The target is a glycerophosphoryl diester phosphodiesterase family protein from Brachyspira.

Target sequence: MYLRKVIAHRGFSHEYPENTMLAFQKAIELGIKCIETDVTILKDGTLVLFHDYETKDHTDFDGIINDLDYNAIQNIDAGSWKDAKFKNTRIPTLKELIDLCKKTNTIANLELKGEASKNEKYWDSIIENTVKTVADNKAEDLIFYSSFEFDMLRTLKKISKNSKFGILLWEETAHWKDIADELKPQSMHLYDQTINKDLAKNIKNEGYELYIYTVNSIELANELYSIGVDGVFTDMANIFDKKLY

Starting nanobody, numbered sequentially along its chain: QVQLQESGGGLVQAGGSLRLSCAASGRTYDLEVVGWFRQAPGKEREFVAAVTFGLYDTYYADSVKGRFTISRDNAKNTVFLQMNSLKPEDTAVYYCAGGVNPYRATNIDSYRYWGKGTQVTVSS

A model of the two together, with the target as the first chain:
Amino acid sequence: MYLRKVIAHRGFSHEYPENTMLAFQKAIELGIKCIETDVTILKDGTLVLFHDYETKDHTDFDGIINDLDYNAIQNIDAGSWKDAKFKNTRIPTLKELIDLCKKTNTIANLELKGEASKNEKYWDSIIENTVKTVADNKAEDLIFYSSFEFDMLRTLKKISKNSKFGILLWEETAHWKDIADELKPQSMHLYDQTINKDLAKNIKNEGYELYIYTVNSIELANELYSIGVDGVFTDMANIFDKKLY
Amino acid sequence: QVQLQESGGGLVQAGGSLRLSCAASGRTYDLEVVGWFRQAPGKEREFVAAVTFGLYDTYYADSVKGRFTISRDNAKNTVFLQMNSLKPEDTAVYYCAGGVNPYRATNIDSYRYWGKGTQVTVSS
Repeated sequence: MYLRKVIAHRGFSHEYPENTMLAFQKAIELGIKCIETDVTILKDGTLVLFHDYETKDHTDFDGIINDLDYNAIQNIDAGSWKDAKFKNTRIPTLKELIDLCKKTNTIANLELKGEASKNEKYWDSIIENTVKTVADNKAEDLIFYSSFEFDMLRTLKKISKNSKFGILLWEETAHWKDIADELKPQSMHLYDQTINKDLAKNIKNEGYELYIYTVNSIELANELYSIGVDGVFTDMANIFDKKLY
Repeated sequence: QVQLQESGGGLVQAGGSLRLSCAASGRTYDLEVVGWFRQAPGKEREFVAAVTFGLYDTYYADSVKGRFTISRDNAKNTVFLQMNSLKPEDTAVYYCAGGVNPYRATNIDSYRYWGKGTQVTVSS
């Protein structure tokens, strides 16, 4: 099993601000052994954890994440958008997450975001710098990659042949096998609204692990486990029985 | 890029019903909330209702609670606004909007994508 049955999507993001060290730490405090987050790159090449292209929805700053440098993000509040009690929560670096994962023996699924920049000039830099940072910190055994962008996964395979990764699919699943045959991922990561028993059976019969996002209902999670799904990404880690952790 | 298209507007007598539809297309996997807003002539655009994806929460303005119901057909990537017991005060252009932060579902500033609007007219 490359990941876990319960994966904290952007950390314990229902209760704490998504993609922050606070959200990651709180998931780990619950007993979660696998977290998921979104990797993007600052103007100066620093890798940070942030989902969107524009910063205004999840920070006190109105700008573009790729236009900022490390000094700029030190003054940005990434918590108060969710609740005033989270004021002064910061955008984390990938290095900060890796240090936490090593200290706690936690697996991190890193999503490589192609559309974060809305152009391809950042894609190779995100991939190259992420792989280098993971290697420099000797964290390869704790890191698993994913992407919606097949070209980013092609580049990942080219520059890091031993990296583990999953293919993210949205609504278009009819050709899942063609892309899986090409890329040879460890897992398929599918949308909860498009998965069904026959599709799950077909994916599992081809030898892939199967993970479903984003599942915030224990009833749905139990149905998914019963049809062969290996794990779920959730914003609500706390609703799951700890034996599933 | 997300595209939103409203439909279902029209003329209805007070006390009647209408069902608005909002179809989403494009790169919709980052879309985490869809809301309905309305703008009457000479007034500011105001929140009506919202549904969050994944969190399964619904939100309503006080003026429409108990009369309007928002729902989602995930298979068709479509959000509906069922408007019952319509009043002349409900007359407005209704806009579908999409955003990426479900925790700010009632805040107009959190919506990035906007439809062109559909007219609803309630006659007495």

Every structure and effect on binding described here is computed rather than measured.

## Variant 1

Problem: What happens when the binder takes Asp30 to Thr in CDR1, with Val100 to Ser and Tyr103 to Glu in CDR3?

Solution: Predicted binding is greatly reduced, and the starting design remains the reference. Asp30 had formed a salt bridge with target Lys113, Val100 lay against target Asp52 and Asp57, and Tyr103 met target His14 and Trp81. No reliable pose emerges, so the losses cannot be weighed separately.

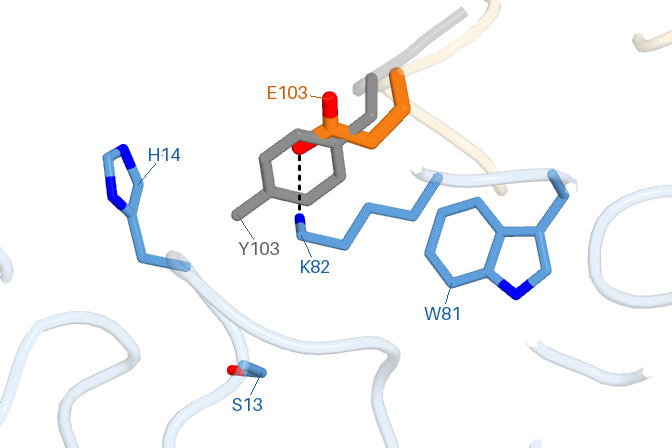
Tyr103 to Glu beside target His14 and Trp81, with the old side chain gray, the new one orange and target residues blue. Dashes in these pictures mark polar contacts in a single prediction; the text goes by what most predictions agree on, which may be fewer bonds.

## Variant 2

Problem: How does the binder fare with Gly54 to Phe in CDR2, plus Tyr103 to Glu and Arg112 to Lys in CDR3?

Solution: It comes out far behind in the prediction, with no dependable placement. In the reference, the Gly54 backbone hydrogen-bonds to target Asn216, where a bulky ring may not fit. Lysine keeps the charge that paired Arg112 with target Glu54 and Asp57, but glutamate again removes the aromatic surface of Tyr103.

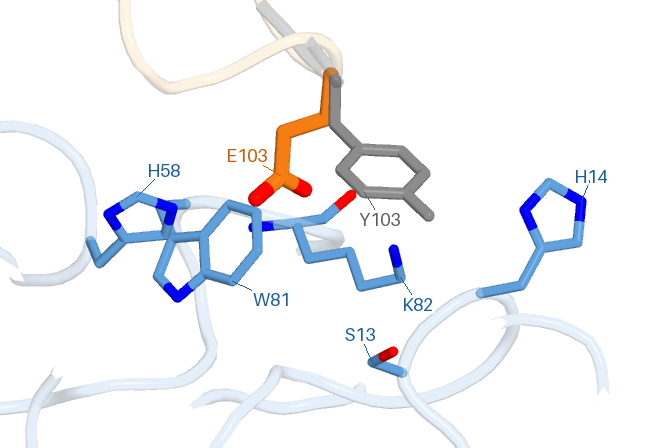
Tyr103 to Glu, overlaid on the reference pose near target His14, His58 and Trp81.

## Variant 3

Problem: What follows from two acidic mutations in the binder, Thr28 to Glu in CDR1 and Asn101 to Asp in CDR3?

Solution: The calculation strongly disfavors the pair and leaves the pose uncertain. Thr28 had hydrogen-bonded to target Trp170, and Asn101 to the backbone of target Asp57. Aspartate lacks the amide's hydrogen-bond donor and brings negative charge toward an acidic loop, which may contribute.

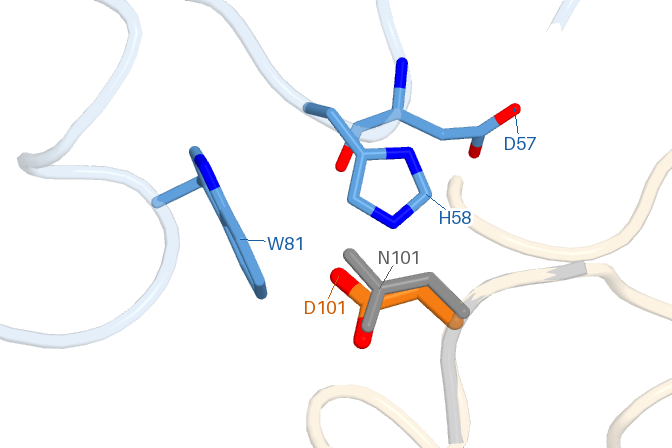
Asn101 to Asp, overlaid on the reference pose near target Asp57, His58 and Trp81.

## Variant 4

Problem: Where do Gly54 to Thr and Leu55 to Tyr in CDR2, with Arg104 to Lys in CDR3, leave the binder?

Solution: The modelled interface deteriorates sharply, and no trustworthy pose remains. Leu55 and Arg104 only grazed the target, whereas Gly54 bonded to target Asn216. Branched threonine might distort that stretch of backbone, though this variant does not isolate it.

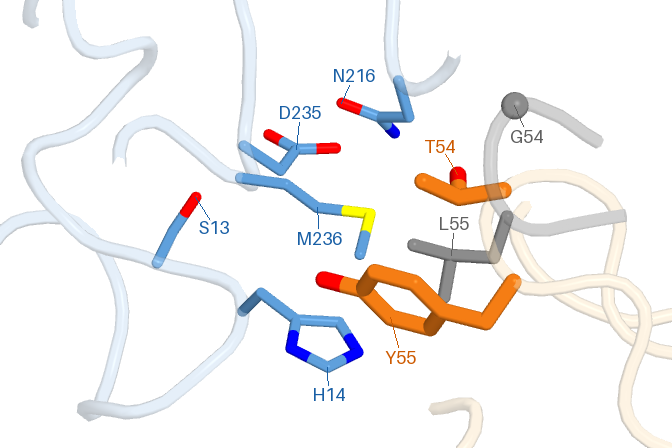
Leu55 to Tyr and Gly54 to Thr near target His14, Asn216, Asp235 and Met236.

## Variant 5

Problem: What is the effect of Leu55 to Ala and Tyr56 to His in the binder's CDR2?

Solution: Predicted binding falls steeply. Histidine may be too short to keep the hydrogen bond from Tyr56 to target Asp192, and alanine offers less surface near target His14 and Met236. Without a credible pose, both explanations are tentative.

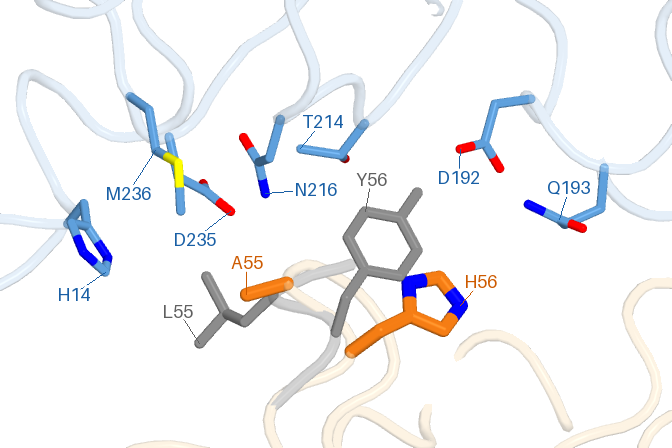
Leu55 to Ala and Tyr56 to His, overlaid on the reference pose near target His14, Asp192 and Met236.

## Variant 6

Problem: How do Pro102 to Lys and Arg112 to His, both in the binder's CDR3, compare with the reference?

Solution: Predicted binding is greatly improved, and this variant becomes the reference. Pro102 had no stable contact, but Lys102 forms a salt bridge with target Asp235. His112 gives up arginine's salt bridges to target Glu54 and Asp57, yet hydrogen-bonds to Asp57 and rests against target Lys56 without the former pairing of positive charges. The new bridge, the relieved repulsion or both could explain the gain.

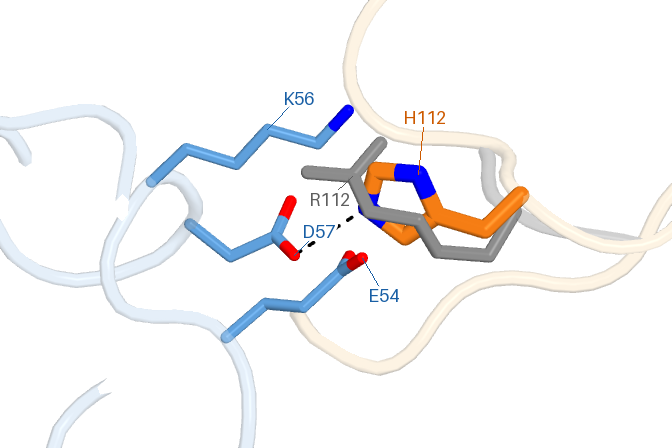
Arg112 to His beside target Glu54, Lys56 and Asp57.

## Variant 7

Problem: What do Asp30 to Asn and Val33 to Ala do in the binder's CDR1?

Solution: Predicted binding is essentially unchanged, so the reference stays. Asn30 loses the salt bridge to target Lys113 and only brushes that residue and target His51. Position 33 has no persistent contact in either form. The bridge may be dispensable, or offset by new packing between binder Arg27 and target Ala116.

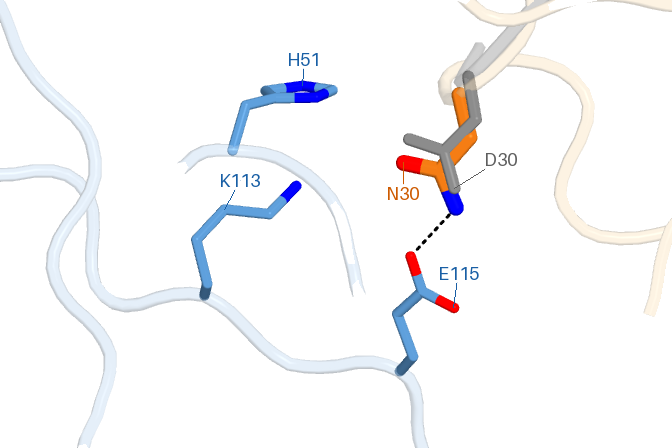
Asp30 to Asn near target His51, Lys113 and Glu115.

## Variant 8

Problem: How does the binder respond to Gly54 to Ser together with Asn101 to Ser?

Solution: The variant is heavily disfavored by the calculation and cannot be placed with confidence. Asn101 had hydrogen-bonded to target His58 and the Asp57 backbone while lying against target Trp81. Serine may be too short to do all this, and even a small side chain at binder position 54 might disturb the bond to target Asn216.

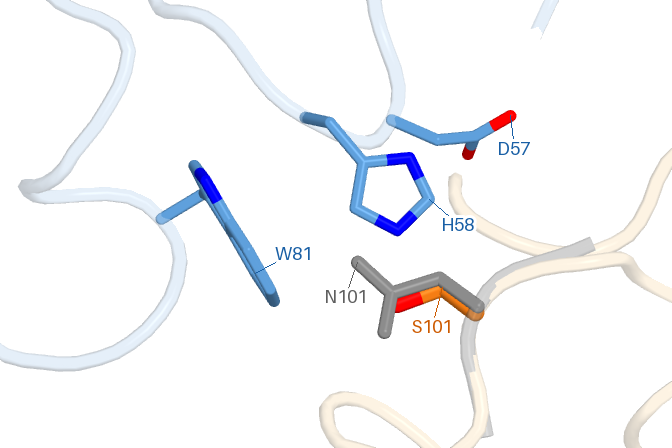
Asn101 to Ser beside target Asp57, His58 and Trp81.

## Variant 9

Problem: What comes of the binder mutations Tyr29 to Gly in CDR1 and Leu55 to Asn in CDR2?

Solution: They fall far behind in the prediction, with the pose unresolved. Tyr29 had set its ring against target Phe148 and Trp170 and hydrogen-bonded to target Glu149. Glycine removes that side chain and probably loosens the loop, although the polar replacement for Leu55 may also matter.

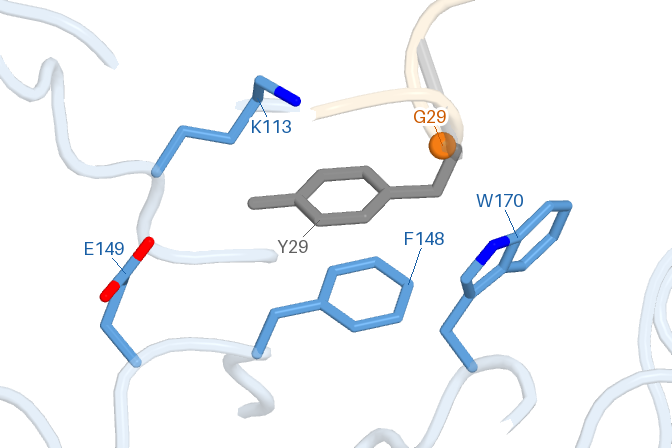
Tyr29 to Gly, overlaid on the reference pose near target Phe148, Glu149 and Trp170.

## Variant 10

Problem: Which way does the prediction move with binder Arg27 to Tyr in CDR1 and Leu55 to Ile in CDR2?

Solution: Predicted binding is reduced. Ile55 gains packing against target His14, Asn216 and Met236, but Tyr27 loses arginine's salt bridge to target Glu149 and its bond to the target Gly114 backbone. Binder Thr28, Tyr29 and Asp30 also lose polar contacts, suggesting that a loosened CDR1 outweighs the added packing.

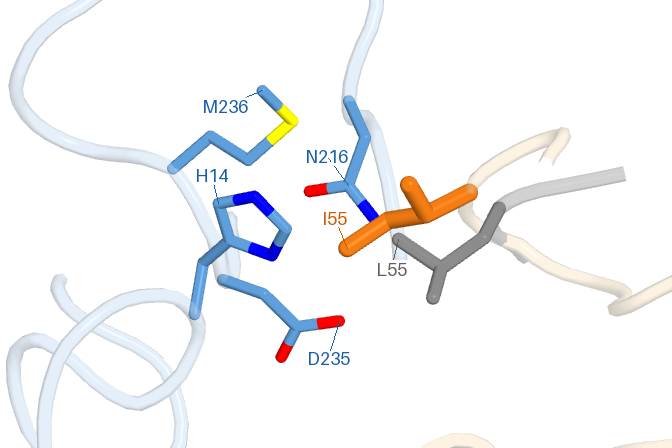
Leu55 to Ile among target His14, Asn216, Asp235 and Met236.

## Variant 11

Problem: What if each binder loop changes, through Glu32 to Asp, Tyr56 to Gly and Arg104 to Phe?

Solution: The modelled interface deteriorates severely, leaving no convincing pose. Aspartate keeps the charge of Glu32 but may not reach its salt-bridge partner, target Arg10. Glycine removes the side chain that bonded to and lay against target Gln193. Arg104 made only glancing contact, so its part is hard to judge.

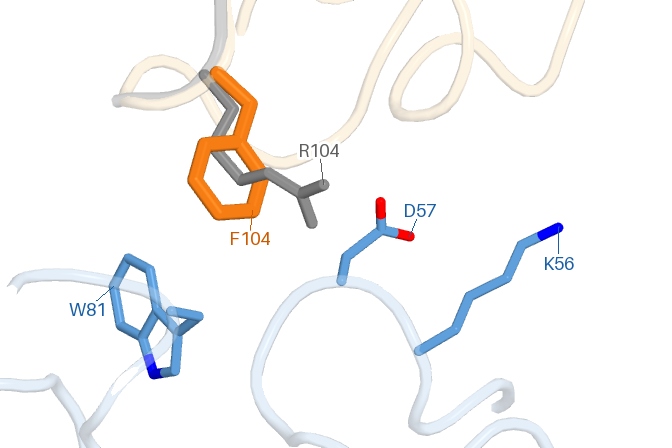
Arg104 to Phe, overlaid on the reference pose near target Lys56, Asp57 and Trp81.

## Variant 12

Problem: How does the binder do with Leu55 to Gly and Tyr56 to Gly?

Solution: Predicted binding is much reduced. Neither glycine holds a lasting contact, so the interactions of Tyr56 with target Gln193 disappear. Binder Tyr103 also loses its hydrogen bond to target His14. Together with Gly54, the mutations create a run of glycines that may leave CDR2 too flexible.

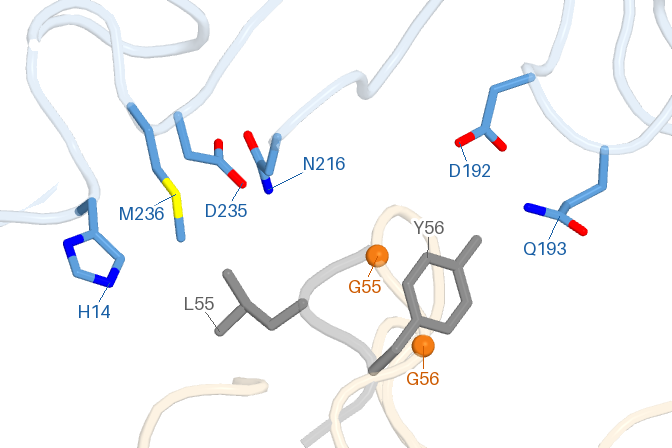
Leu55 to Gly and Tyr56 to Gly near target His14, Asp192, Gln193 and Met236.

## Variant 13

Problem: What results from combining Asp30 to Asn, Val33 to Ala and Leu55 to Tyr in the binder?

Solution: The variant comes out ahead in the prediction and becomes the reference. Where leucine made marginal contact, Tyr55 fits against target His14, Asn216, Asp235 and Met236 and hydrogen-bonds to His14. Asn30 bonds to target Lys113 and Glu115. Binder Tyr103 trades target His14 for the Ser13 backbone, and binder Arg72 loses its bond to target Tyr191.

The other two mutations were neutral together in variant 7, so the gain points to Tyr55, whose ring and hydroxyl seem to suit this partly polar patch. Its presence in variant 4 suggests that the accompanying mutations or the earlier background caused that setback.

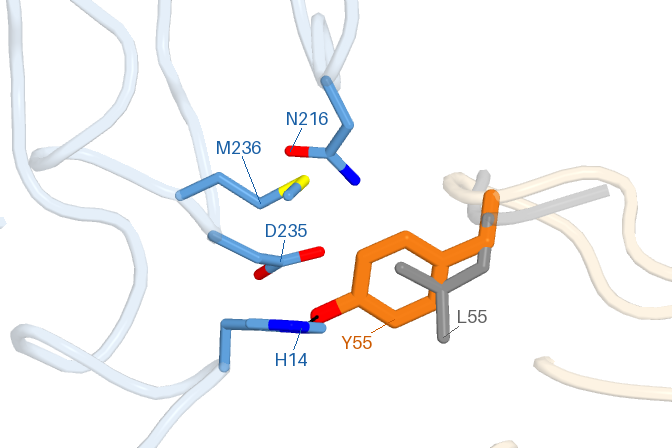
Leu55 to Tyr among target His14, Asn216, Asp235 and Met236.

## Variant 14

Problem: What do the binder mutations Glu32 to Pro and Tyr103 to Gly bring?

Solution: The calculation disfavors them by a wide margin and finds no reliable pose. Proline cannot keep the salt bridge to target Arg10 and may bend CDR1. Glycine removes the ring that lay against target Trp81, along with the bond to the target Ser13 backbone. Either loss could be responsible.

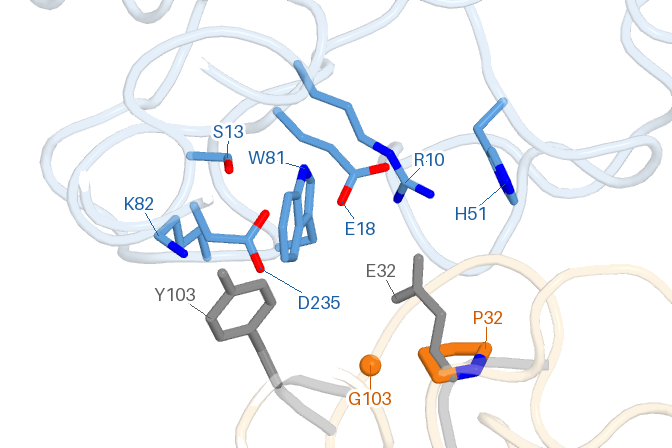
Glu32 to Pro and Tyr103 to Gly, overlaid on the reference pose near target Arg10, Ser13 and Trp81.

## Variant 15

Problem: How does the binder fare with Tyr29 to Leu, Tyr55 to Val and Tyr56 to His?

Solution: It lands far behind in the prediction. Leu29 still touches target Phe148 and Trp170 but cannot hydrogen-bond to target Glu149. Val55 retains only target Met236, and His56 loses hold of target Asp192 and Gln193. Binder Arg27, Thr28 and Asn30 shed polar contacts too. The tyrosines' reach and hydroxyl groups appear useful, though their individual shares are unknown.

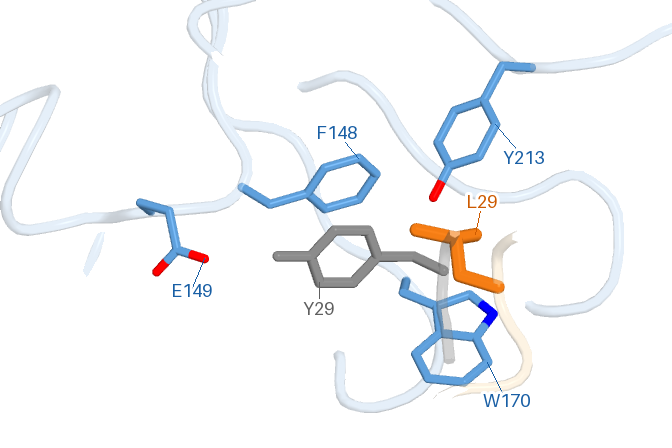
Tyr29 to Leu beside target Phe148, Glu149 and Trp170.

## Variant 16

Problem: What happens with Glu32 to Arg in the binder's CDR1 and Lys102 to Asn in its CDR3?

Solution: Predicted binding drops sharply, and the placement becomes uncertain. Arginine would put a positive charge where Glu32 had paired with target Arg10, while neutral asparagine cannot keep the salt bridge to target Asp235. Each old residue also sat near a like charge, but any relief from that is apparently too small to compensate.

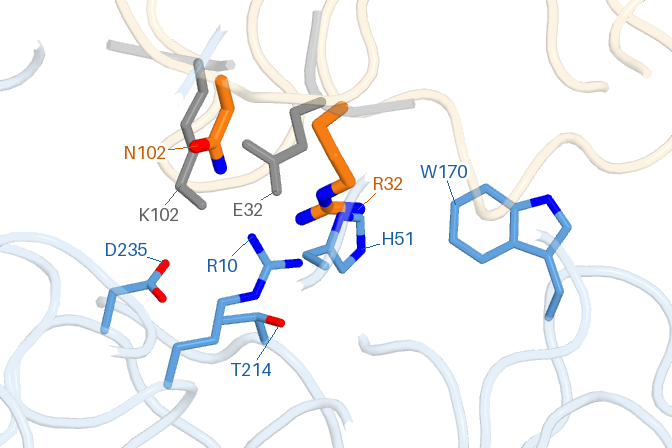
Glu32 to Arg and Lys102 to Asn, overlaid on the reference pose near target Arg10, His51 and Asp235.

## What the predictions favor

The best design is variant 13, which carries Asp30 to Asn, Val33 to Ala, Leu55 to Tyr, Pro102 to Lys and Arg112 to His. It comes out far ahead of the start in the prediction, with an interface modelled at moderate confidence.

Final sequence: QVQLQESGGGLVQAGGSLRLSCAASGRTYNLEAVGWFRQAPGKEREFVAAVTFGYYDTYYADSVKGRFTISRDNAKNTVFLQMNSLKPEDTAVYYCAGGVNKYRATNIDSYHYWGKGTQVTVSS

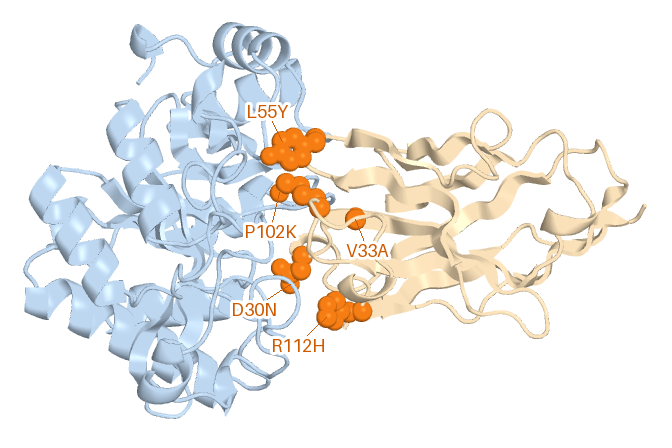
The final complex, with the target pale blue, the binder pale orange and side chains that differ from the start as orange spheres.

The predictions favor matched charges: binder Arg27 opposite target Glu149, Glu32 opposite target Arg10, and Lys102 opposite target Asp235. Neutral asparagine is tolerated at binder position 30. Histidine at 112 appears to suit the mixed charges of target Glu54, Lys56 and Asp57, although its effect is never separated from that of Lys102.

They also favor tyrosines that both pack and hydrogen-bond: binder Tyr29 by target Phe148, Glu149 and Trp170, Tyr55 by target His14 and Met236, Tyr56 by target Asp192 and Gln193, and Tyr103 by target Ser13 and Trp81. The favored designs keep Gly54 for its backbone bond to target Asn216 and the Asn101 amide beside target Asp57.

The changes to avoid, according to the calculation, are shrinking those tyrosines, adding a side chain at binder position 54, and replacing binder Arg27, Glu32 or Asn101. Each of these warnings rests on variants with several mutations, so the cost of any single one remains an inference.